The target is a VRR-NUC domain-containing protein from Nevevirus, possibly just one domain of it. The binder, an antibody Fv with a heavy and a light chain, sits on a site made of helices, a strand and nearby loops.

Target sequence: MNEAKFQNTVLKPRIKDTFPGCIVMKNDPNIIQGIPDLTVLYQDKYALLEVKKSRTAPHQPNQDYYIEEVQNMGGYARFVYPENIEEVLADMNLWFNK

Starting antibody: VH: EVQLLESGGGLVQPGGSLRLSCAASGFIFQEYQMAWVRQAPGKGLEWVSRIGLSDKNIHYADSVKGRFTISRDNSKNTLYLQMNSLRAEDTAVYYCAGRDLQSGIVQSGARDRYFEHWGQGTLVTVSS VL: DIQMTQSPSSLSASVGDRVTITCRASQSISDYLAWYQQKPGKAPKLLIYKASTLQTGVPSRFSGSGSGTEFSLTISGLQPDDFATYYCQQGYSDLLTFGQGTKVEIK

Modelled complex:
Amino acid sequence: MNEAKFQNTVLKPRIKDTFPGCIVMKNDPNIIQGIPDLTVLYQDKYALLEVKKSRTAPHQPNQDYYIEEVQNMGGYARFVYPENIEEVLADMNLWFNK
Amino acid sequence: EVQLLESGGGLVQPGGSLRLSCAASGFIFQEYQMAWVRQAPGKGLEWVSRIGLSDKNIHYADSVKGRFTISRDNSKNTLYLQMNSLRAEDTAVYYCAGRDLQSGIVQSGARDRYFEHWGQGTLVTVSS
Amino acid sequence: DIQMTQSPSSLSASVGDRVTITCRASQSISDYLAWYQQKPGKAPKLLIYKASTLQTGVPSRFSGSGSGTEFSLTISGLQPDDFATYYCQQGYSDLLTFGQGTKVEIK
């Protein structure tokens, strides 16, 4: 399954089902190169997700930078792929209810 | 199984240089925060340096700043420590250590910097 | 740098004893404190992170507590495998620091 298909047919529907009423925004890489693909707004928090087609897909240097910067700000940011989607959704549930 | 294996230690004269390597296996190296921690004979643990996912998150202990350079090569699953201008007080066992930043523990985040996996260490002796 | 001070530097105890090791930070580190166990000739092993959370596989006789500047590690019912040196480490700052260590010896 390619990255775009995973994002649009699996990940986004699962996010919306797991976090009713959330806002899912697709971030524009042409404005900020390497920005995580998705921002999820839910309750009083946000989560940033970089979507990969698999666990072993190479990271781009700018992707590592933004994921790590958001984490250093105290926010939630992760790489997500088919192999970890259940863990990430459970993790985001804990995050949003903190 | 996560494994970290240090190499490159040895005997060196004061003012000399060494490069330590840490070969990682059993995990996705590009997802780990990595560090070097040293222990002088009969002494406690001393943090030396750490590197995050990006080269913008590199930090050094004051005792080694300007002399040591930490780096990583994700394509080779290897962490490095370039040690220049070595001194007698740099004599220690050097441990490679790491923490998975993709594990699903929200309260842990990147801000709590601890190390769940350690290598067995490599000895560096700086002596005339 | 945030200085971490452990107390005591060493202690002698018997199997079955309850022992407590303290760690004091020179400034607040919230709950960003880890405890490590180290045996001679071996690498350190993570016991506790976030002041009180046990690492997977660590026996429940180990417990941690504290926040801010004062922390403790307690071993309830000391076992032969627990005779080692213990280190606290703050993970709050960009510049990490360890306590000087506490050696737990057989009485």

Residues are numbered sequentially along each chain, and antibody residues are marked heavy or light. The site takes in the target's R55–H59 loop, the D64–N72 helix, the stretch from G74 to N84 and the end of the chain from D91 to K98. All structures and binding effects described here are predicted by computer, and none is measured at the bench. Each mutant is built on the running best and compared with it.

## Mutant 1

Problem: What does heavy E31->I + N57->Y + L101->Q + R111->Y do across the heavy-chain CDRs?

Solution: It is predicted to be very harmful, and the starting design remains the running best. Originally, heavy E31 hydrogen-bonds to target Y81, heavy N57 bonds to target E68, and heavy R111 lies against target N72 and G74. Heavy L101 only grazes the helix. Losing the polar partners may matter, but the mutant has no reliable placement and no substitution can be singled out.

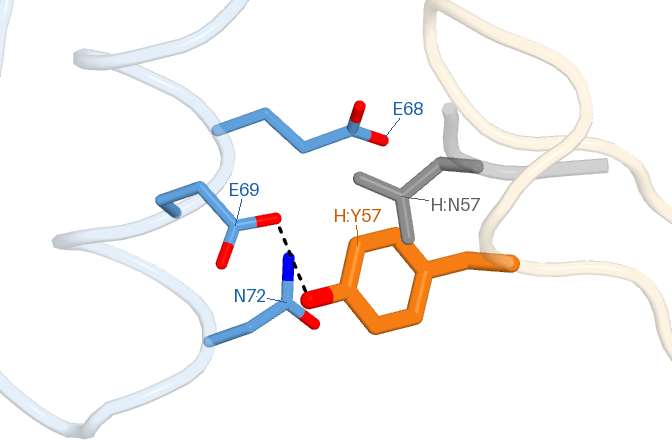
Heavy N57->Y near target E68, E69 and N72, with the old side chain gray, the new one orange and target residues blue. Each close-up shows one of several predicted models, with close polar atoms joined by dashes; the discussion ignores those that don't recur across predictions.

## Mutant 2

Problem: How does heavy G52->H in CDR-H2 fare?

Solution: The mutant ranks far lower and is dropped. Heavy G52 just brushes target E68, and with histidine there the model cannot settle on a binding position. Glycine has no side chain, so a ring may crowd the helix or distort the loop.

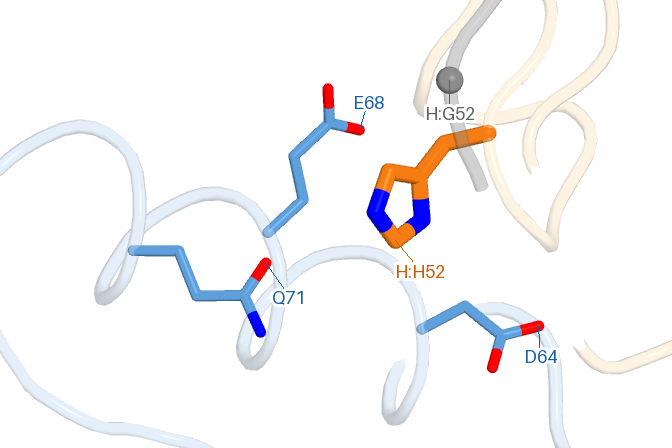
Heavy G52->H beside target D64, E68 and Q71.

## Mutant 3

Problem: What follows from heavy L53->E + S103->A, in CDR-H2 and CDR-H3?

Solution: Binding is predicted to be much worse, so neither substitution is kept. Heavy L53 rests against target D64 and E68, while heavy S103 hardly reaches target R78 and E87. A new carboxylate beside acidic residues could well be repelled. That is an inference, since the substitutions come together and the mutant's placement is uncertain.

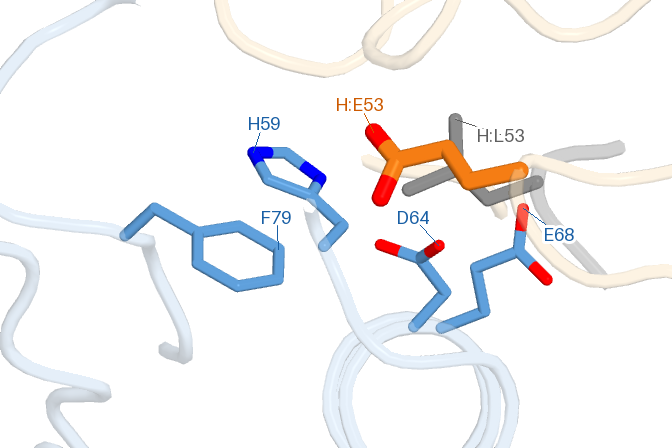
Heavy L53->E among target H59, D64, E68 and F79.

## Mutant 4

Problem: What is the effect of heavy Q102->W in CDR-H3?

Solution: It is predicted to be harmless, but gains nothing and is not kept. Heavy Q102 hydrogen-bonds to target R78 through its own backbone and to the backbone of target F79. Tryptophan instead bonds to the backbone of target A77 and spreads over I67, A77, R78 and F79, while heavy V106 loses touch with target Y76. The wider contact seems to offset what is lost.

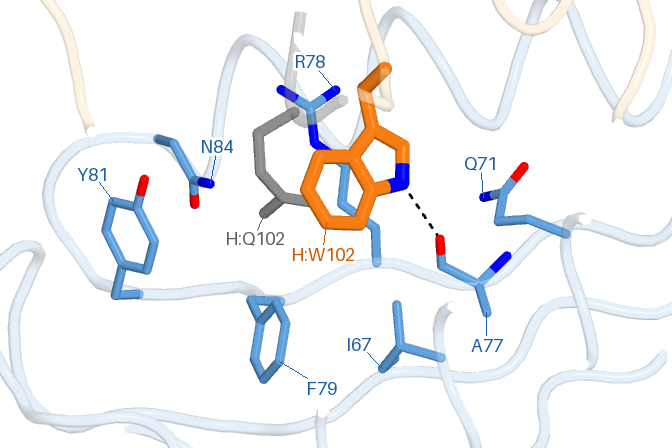
Heavy Q102->W with target I67, A77, R78 and F79.

## Mutant 5

Problem: How does heavy E31->Y + Q102->L + V106->R + R111->L compare?

Solution: By the model it is far less likely to bind, and it is set aside. The substitutions remove the side chains that bond to target Y81 and F79 and the arginine beside target N72. They also put a charge at heavy 106, where valine meets target Y76, D91, L94 and W95, a largely hydrophobic patch. With no dependable structure, the cause stays open.

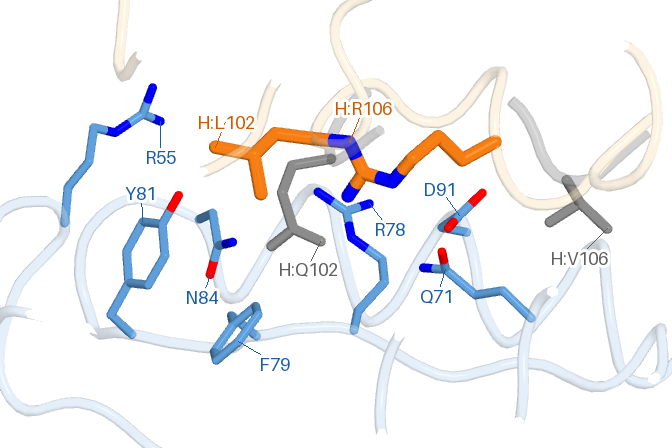
Heavy Q102->L + V106->R laid onto the earlier design's pose, near target R78, F79, Y81 and D91.

## Mutant 6

Problem: What happens with heavy E31->S + N57->Y + Q102->F + S103->W?

Solution: This mutant ranks lower, leaving the running best unchanged. It replaces the hydrogen-bonding partners of target Y81, E68 and F79 and adds several aromatic rings. Bulk at heavy 102 is an unconvincing explanation by itself, since tryptophan is tolerated there. The predicted placement is too uncertain to say more.

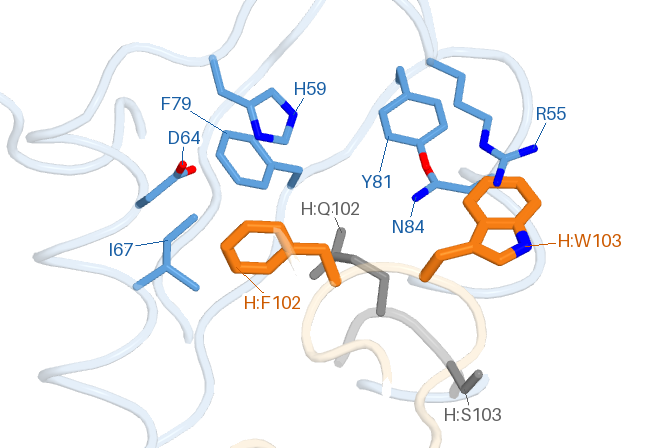
Heavy Q102->F + S103->W near target H59, I67, F79 and Y81.

## Mutant 7

Problem: What does heavy I28->L in CDR-H1 do?

Solution: The modelled interface improves, and this becomes the running best. Both isomers lie against target R55, whose long aliphatic stem suits a hydrophobic neighbor. The gains appear elsewhere: heavy E31 now rests against target H59, heavy L101 against target Q71 and heavy Q102 against target R78. Leucine's different branching may let the antibody seat more closely.

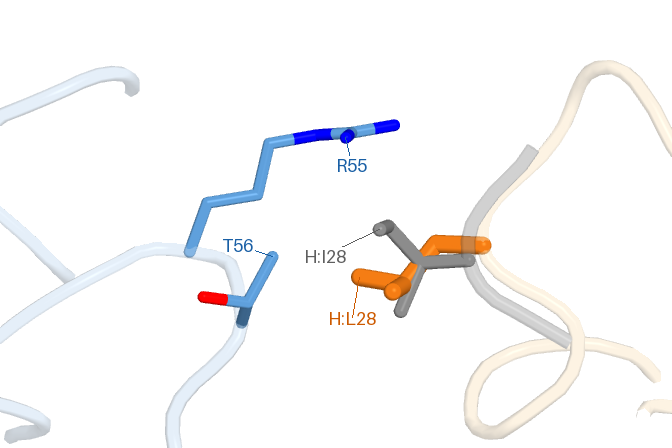
Heavy I28->L next to target R55 and T56.

## Mutant 8

Problem: What comes of heavy Q30->E + G52->T + L101->I + Q102->K?

Solution: The combination is predicted to be severely harmful and is discarded. Heavy Q30 bonds to the backbone of the target's A57–H59 loop, and glutamate lacks its amide donor. Lysine at heavy 102 brings positive charge toward target R78, heavy 52 loses its glycine, and the contact of heavy 101 with target Q71 may shift. Any of these could contribute, but no trustworthy structure emerges.

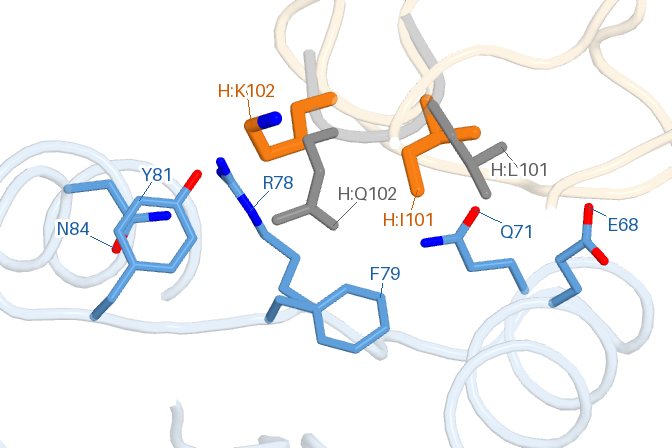
Heavy Q102->K + L101->I laid onto the earlier design's pose, near target Q71, R78 and F79.

## Mutant 9

Problem: How does heavy L101->V + V106->A in CDR-H3 fare?

Solution: It is predicted to bind better, and both substitutions carry forward. Where heavy L101 leans on target Q71, valine bonds to that residue through its backbone and touches target F79. Heavy A106 keeps the old contacts with target D91, L94, W95 and K98.

New hydrogen bonds join heavy E31, Q33 and Q102 to target H59, E68 and R78, respectively. Heavy Q30 loses its bond to target H59, heavy A110 its bond to target Q71, and heavy R111 its contact with target N72. Smaller side chains may let the loop settle better, though the credit belongs to the pair.

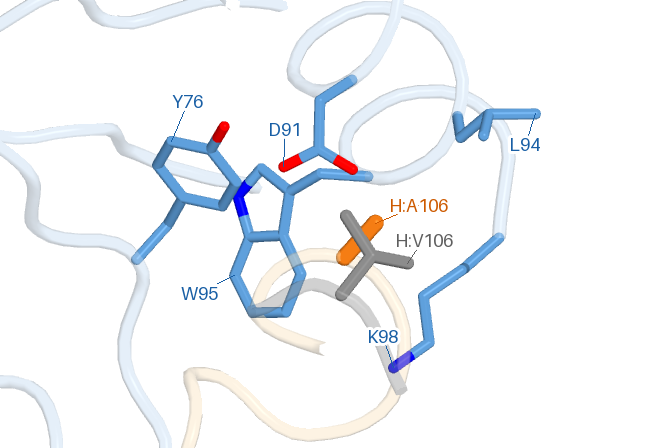
Heavy V106->A facing target Y76, D91, L94, W95 and K98.

## Mutant 10

Problem: What is the result of heavy D55->P + N57->H + A110->G with light L96->I?

Solution: The mutant ranks higher and takes over as the running best, with all its substitutions. Heavy N57 bonds to target E68 and N72, whereas histidine bonds to E68 and E69 and also lies against Y65. A ring that can donate hydrogen bonds suits this acidic helix face. Heavy G110 loosens the contact with target Q71, and neither heavy 55 nor light 96 steadily touches the target before or after. Histidine is a plausible source of the gain, but it is not tested alone.

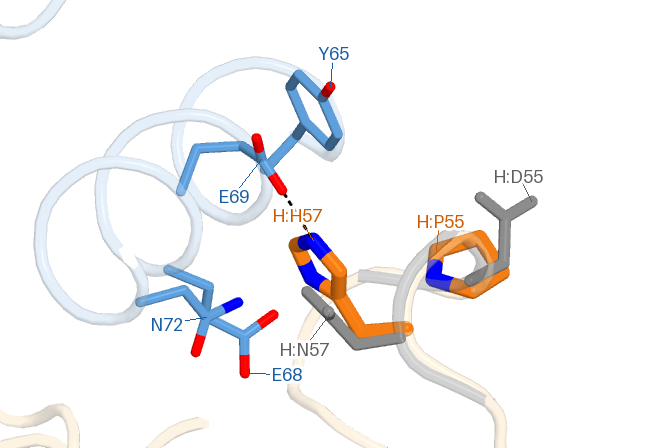
Heavy N57->H + D55->P near target Y65, E68, E69 and N72.

## Mutant 11

Problem: What does heavy G109->S + Y114->K in CDR-H3 change?

Solution: The ranking stays about level, so the pair is not adopted. Heavy G109 only skims the target, while serine bonds to the backbone of target Q71 and meets G74. Heavy R111 also reaches target G74, but heavy Q107 loses its backbone bond to target K98, which may cancel the gains. Heavy 114 makes no lasting contact in either form.

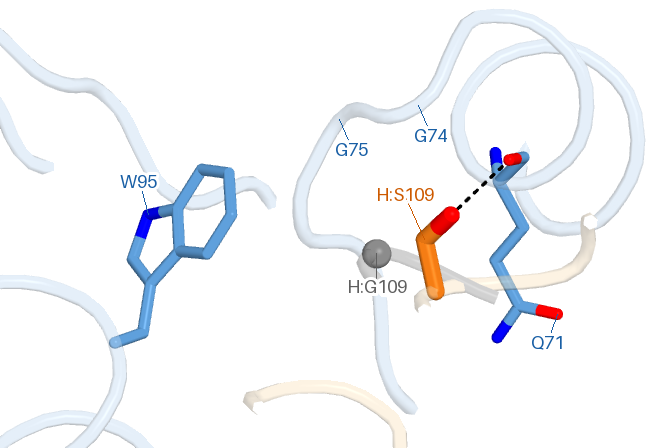
Heavy G109->S with target Q71, G74, G75 and W95.

## Mutant 12

Problem: And heavy G109->S on its own?

Solution: This is predicted to be harmless, with no advantage, and the running best stands. Serine again meets target G74, now without the bond to Q71, and heavy R111 touches target N72. There seems to be room for a small side chain but little reward.

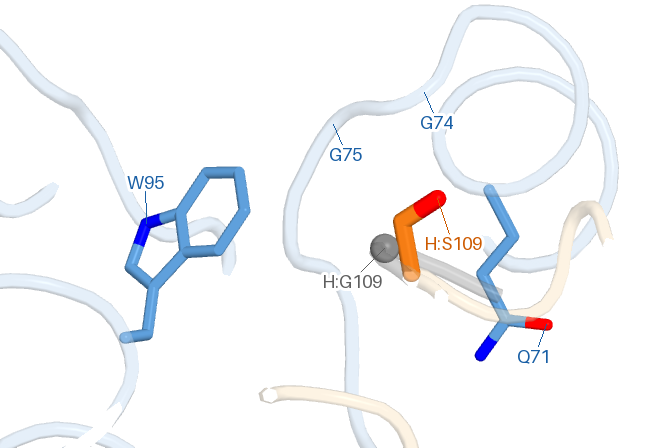
Heavy G109->S alone, beside target Q71, G74, G75 and W95.

## Mutant 13

Problem: How does heavy E31->W in CDR-H1 compare?

Solution: The modelled interface deteriorates sharply, and glutamate stays. Heavy E31 hydrogen-bonds to target H59 and Y81. Tryptophan touches both, along with target F79, but forms neither bond. Heavy L53 and V101 lose contact with target F79, and heavy A106 loses its bond to target K98. The ring apparently sacrifices polar pairing and displaces its neighbors, in keeping with the poor showing of every mutant lacking this glutamate.

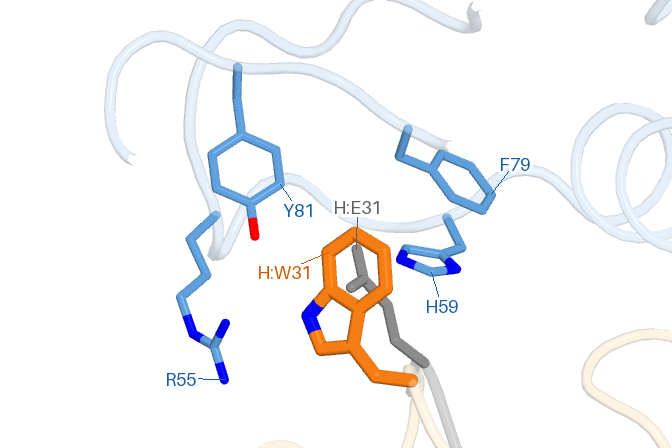
Heavy E31->W among target R55, H59, F79 and Y81.

## Mutant 14

Problem: What follows from heavy L28->G?

Solution: By the model, the mutant is less likely to bind, so leucine is retained. Glycine gives up the contact with target R55. Heavy E31 also loses its bond to target H59, although heavy Q30 gains one to that residue's backbone. The leucine probably helps brace CDR-H1 against the target's loop.

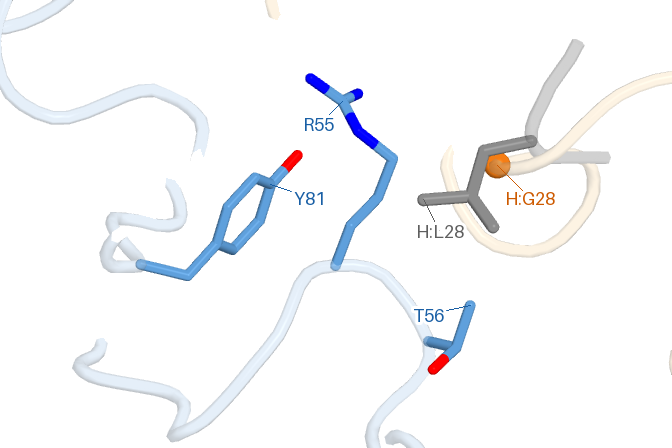
Heavy L28->G near target R55, T56 and Y81.

## Mutant 15

Problem: What does heavy G52->S do?

Solution: It is predicted to bind worse and is not kept. Serine, like glycine, scarcely reaches target E68, but heavy H57 loses its hydrogen bond to E68 and its close fit against target Y65 and E68. Given the histidine and threonine mutants too, CDR-H2 probably needs glycine's small size or backbone freedom here.

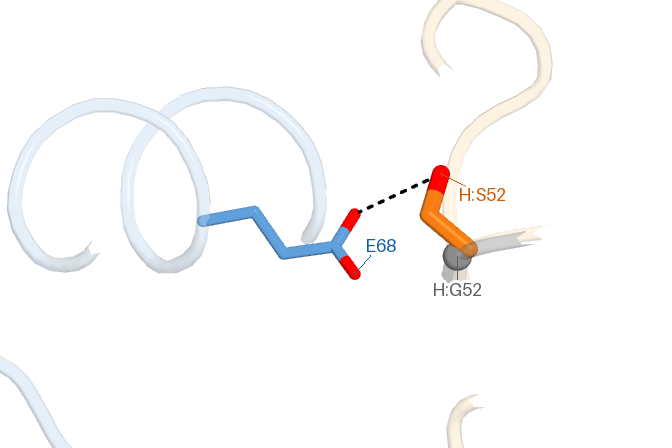
Heavy G52->S beside target E68.

## What the target wants

The overall best is mutant 10, which ranks far above the start. It carries heavy I28->L + D55->P + N57->H + L101->V + V106->A + A110->G and light L96->I.

Final antibody: VH: EVQLLESGGGLVQPGGSLRLSCAASGFLFQEYQMAWVRQAPGKGLEWVSRIGLSPKHIHYADSVKGRFTISRDNSKNTLYLQMNSLRAEDTAVYYCAGRDVQSGIAQSGGRDRYFEHWGQGTLVTVSS VL: DIQMTQSPSSLSASVGDRVTITCRASQSISDYLAWYQQKPGKAPKLLIYKASTLQTGVPSRFSGSGSGTEFSLTISGLQPDDFATYYCQQGYSDLITFGQGTKVEIK

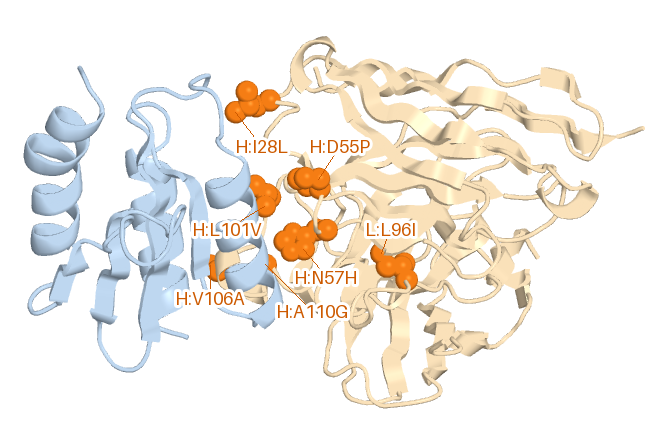
The whole final complex, with the target pale blue, the binder pale orange and side chains that differ from the start as orange spheres.

The heavy chain carries the modelled interface; light K50 merely sits near the like-charged target K98. In CDR-H1, the predictions favor leucine at heavy 28 against target R55 and glutamate at heavy 31 to bond with target H59 and Y81.

Along the acidic helix, the favored design surrounds target E68 with hydrogen bonds from heavy Q33, H57 and the backbone of heavy L53 and S54, while heavy 52 stays glycine. In CDR-H3, the predictions favor small hydrophobic residues together at heavy 101 and 106, facing target F79 and the L94–W95 patch. Heavy Q102 pairs with target R78 and F79, though tryptophan does about as well in the starting design.

The predictions argue against a side chain at heavy 52, a bulky ring at heavy 31 and glycine at heavy 28. Less certainly, because the evidence comes from combined substitutions, they also discourage an acid at heavy 53 and positive charge at heavy 102 or 106.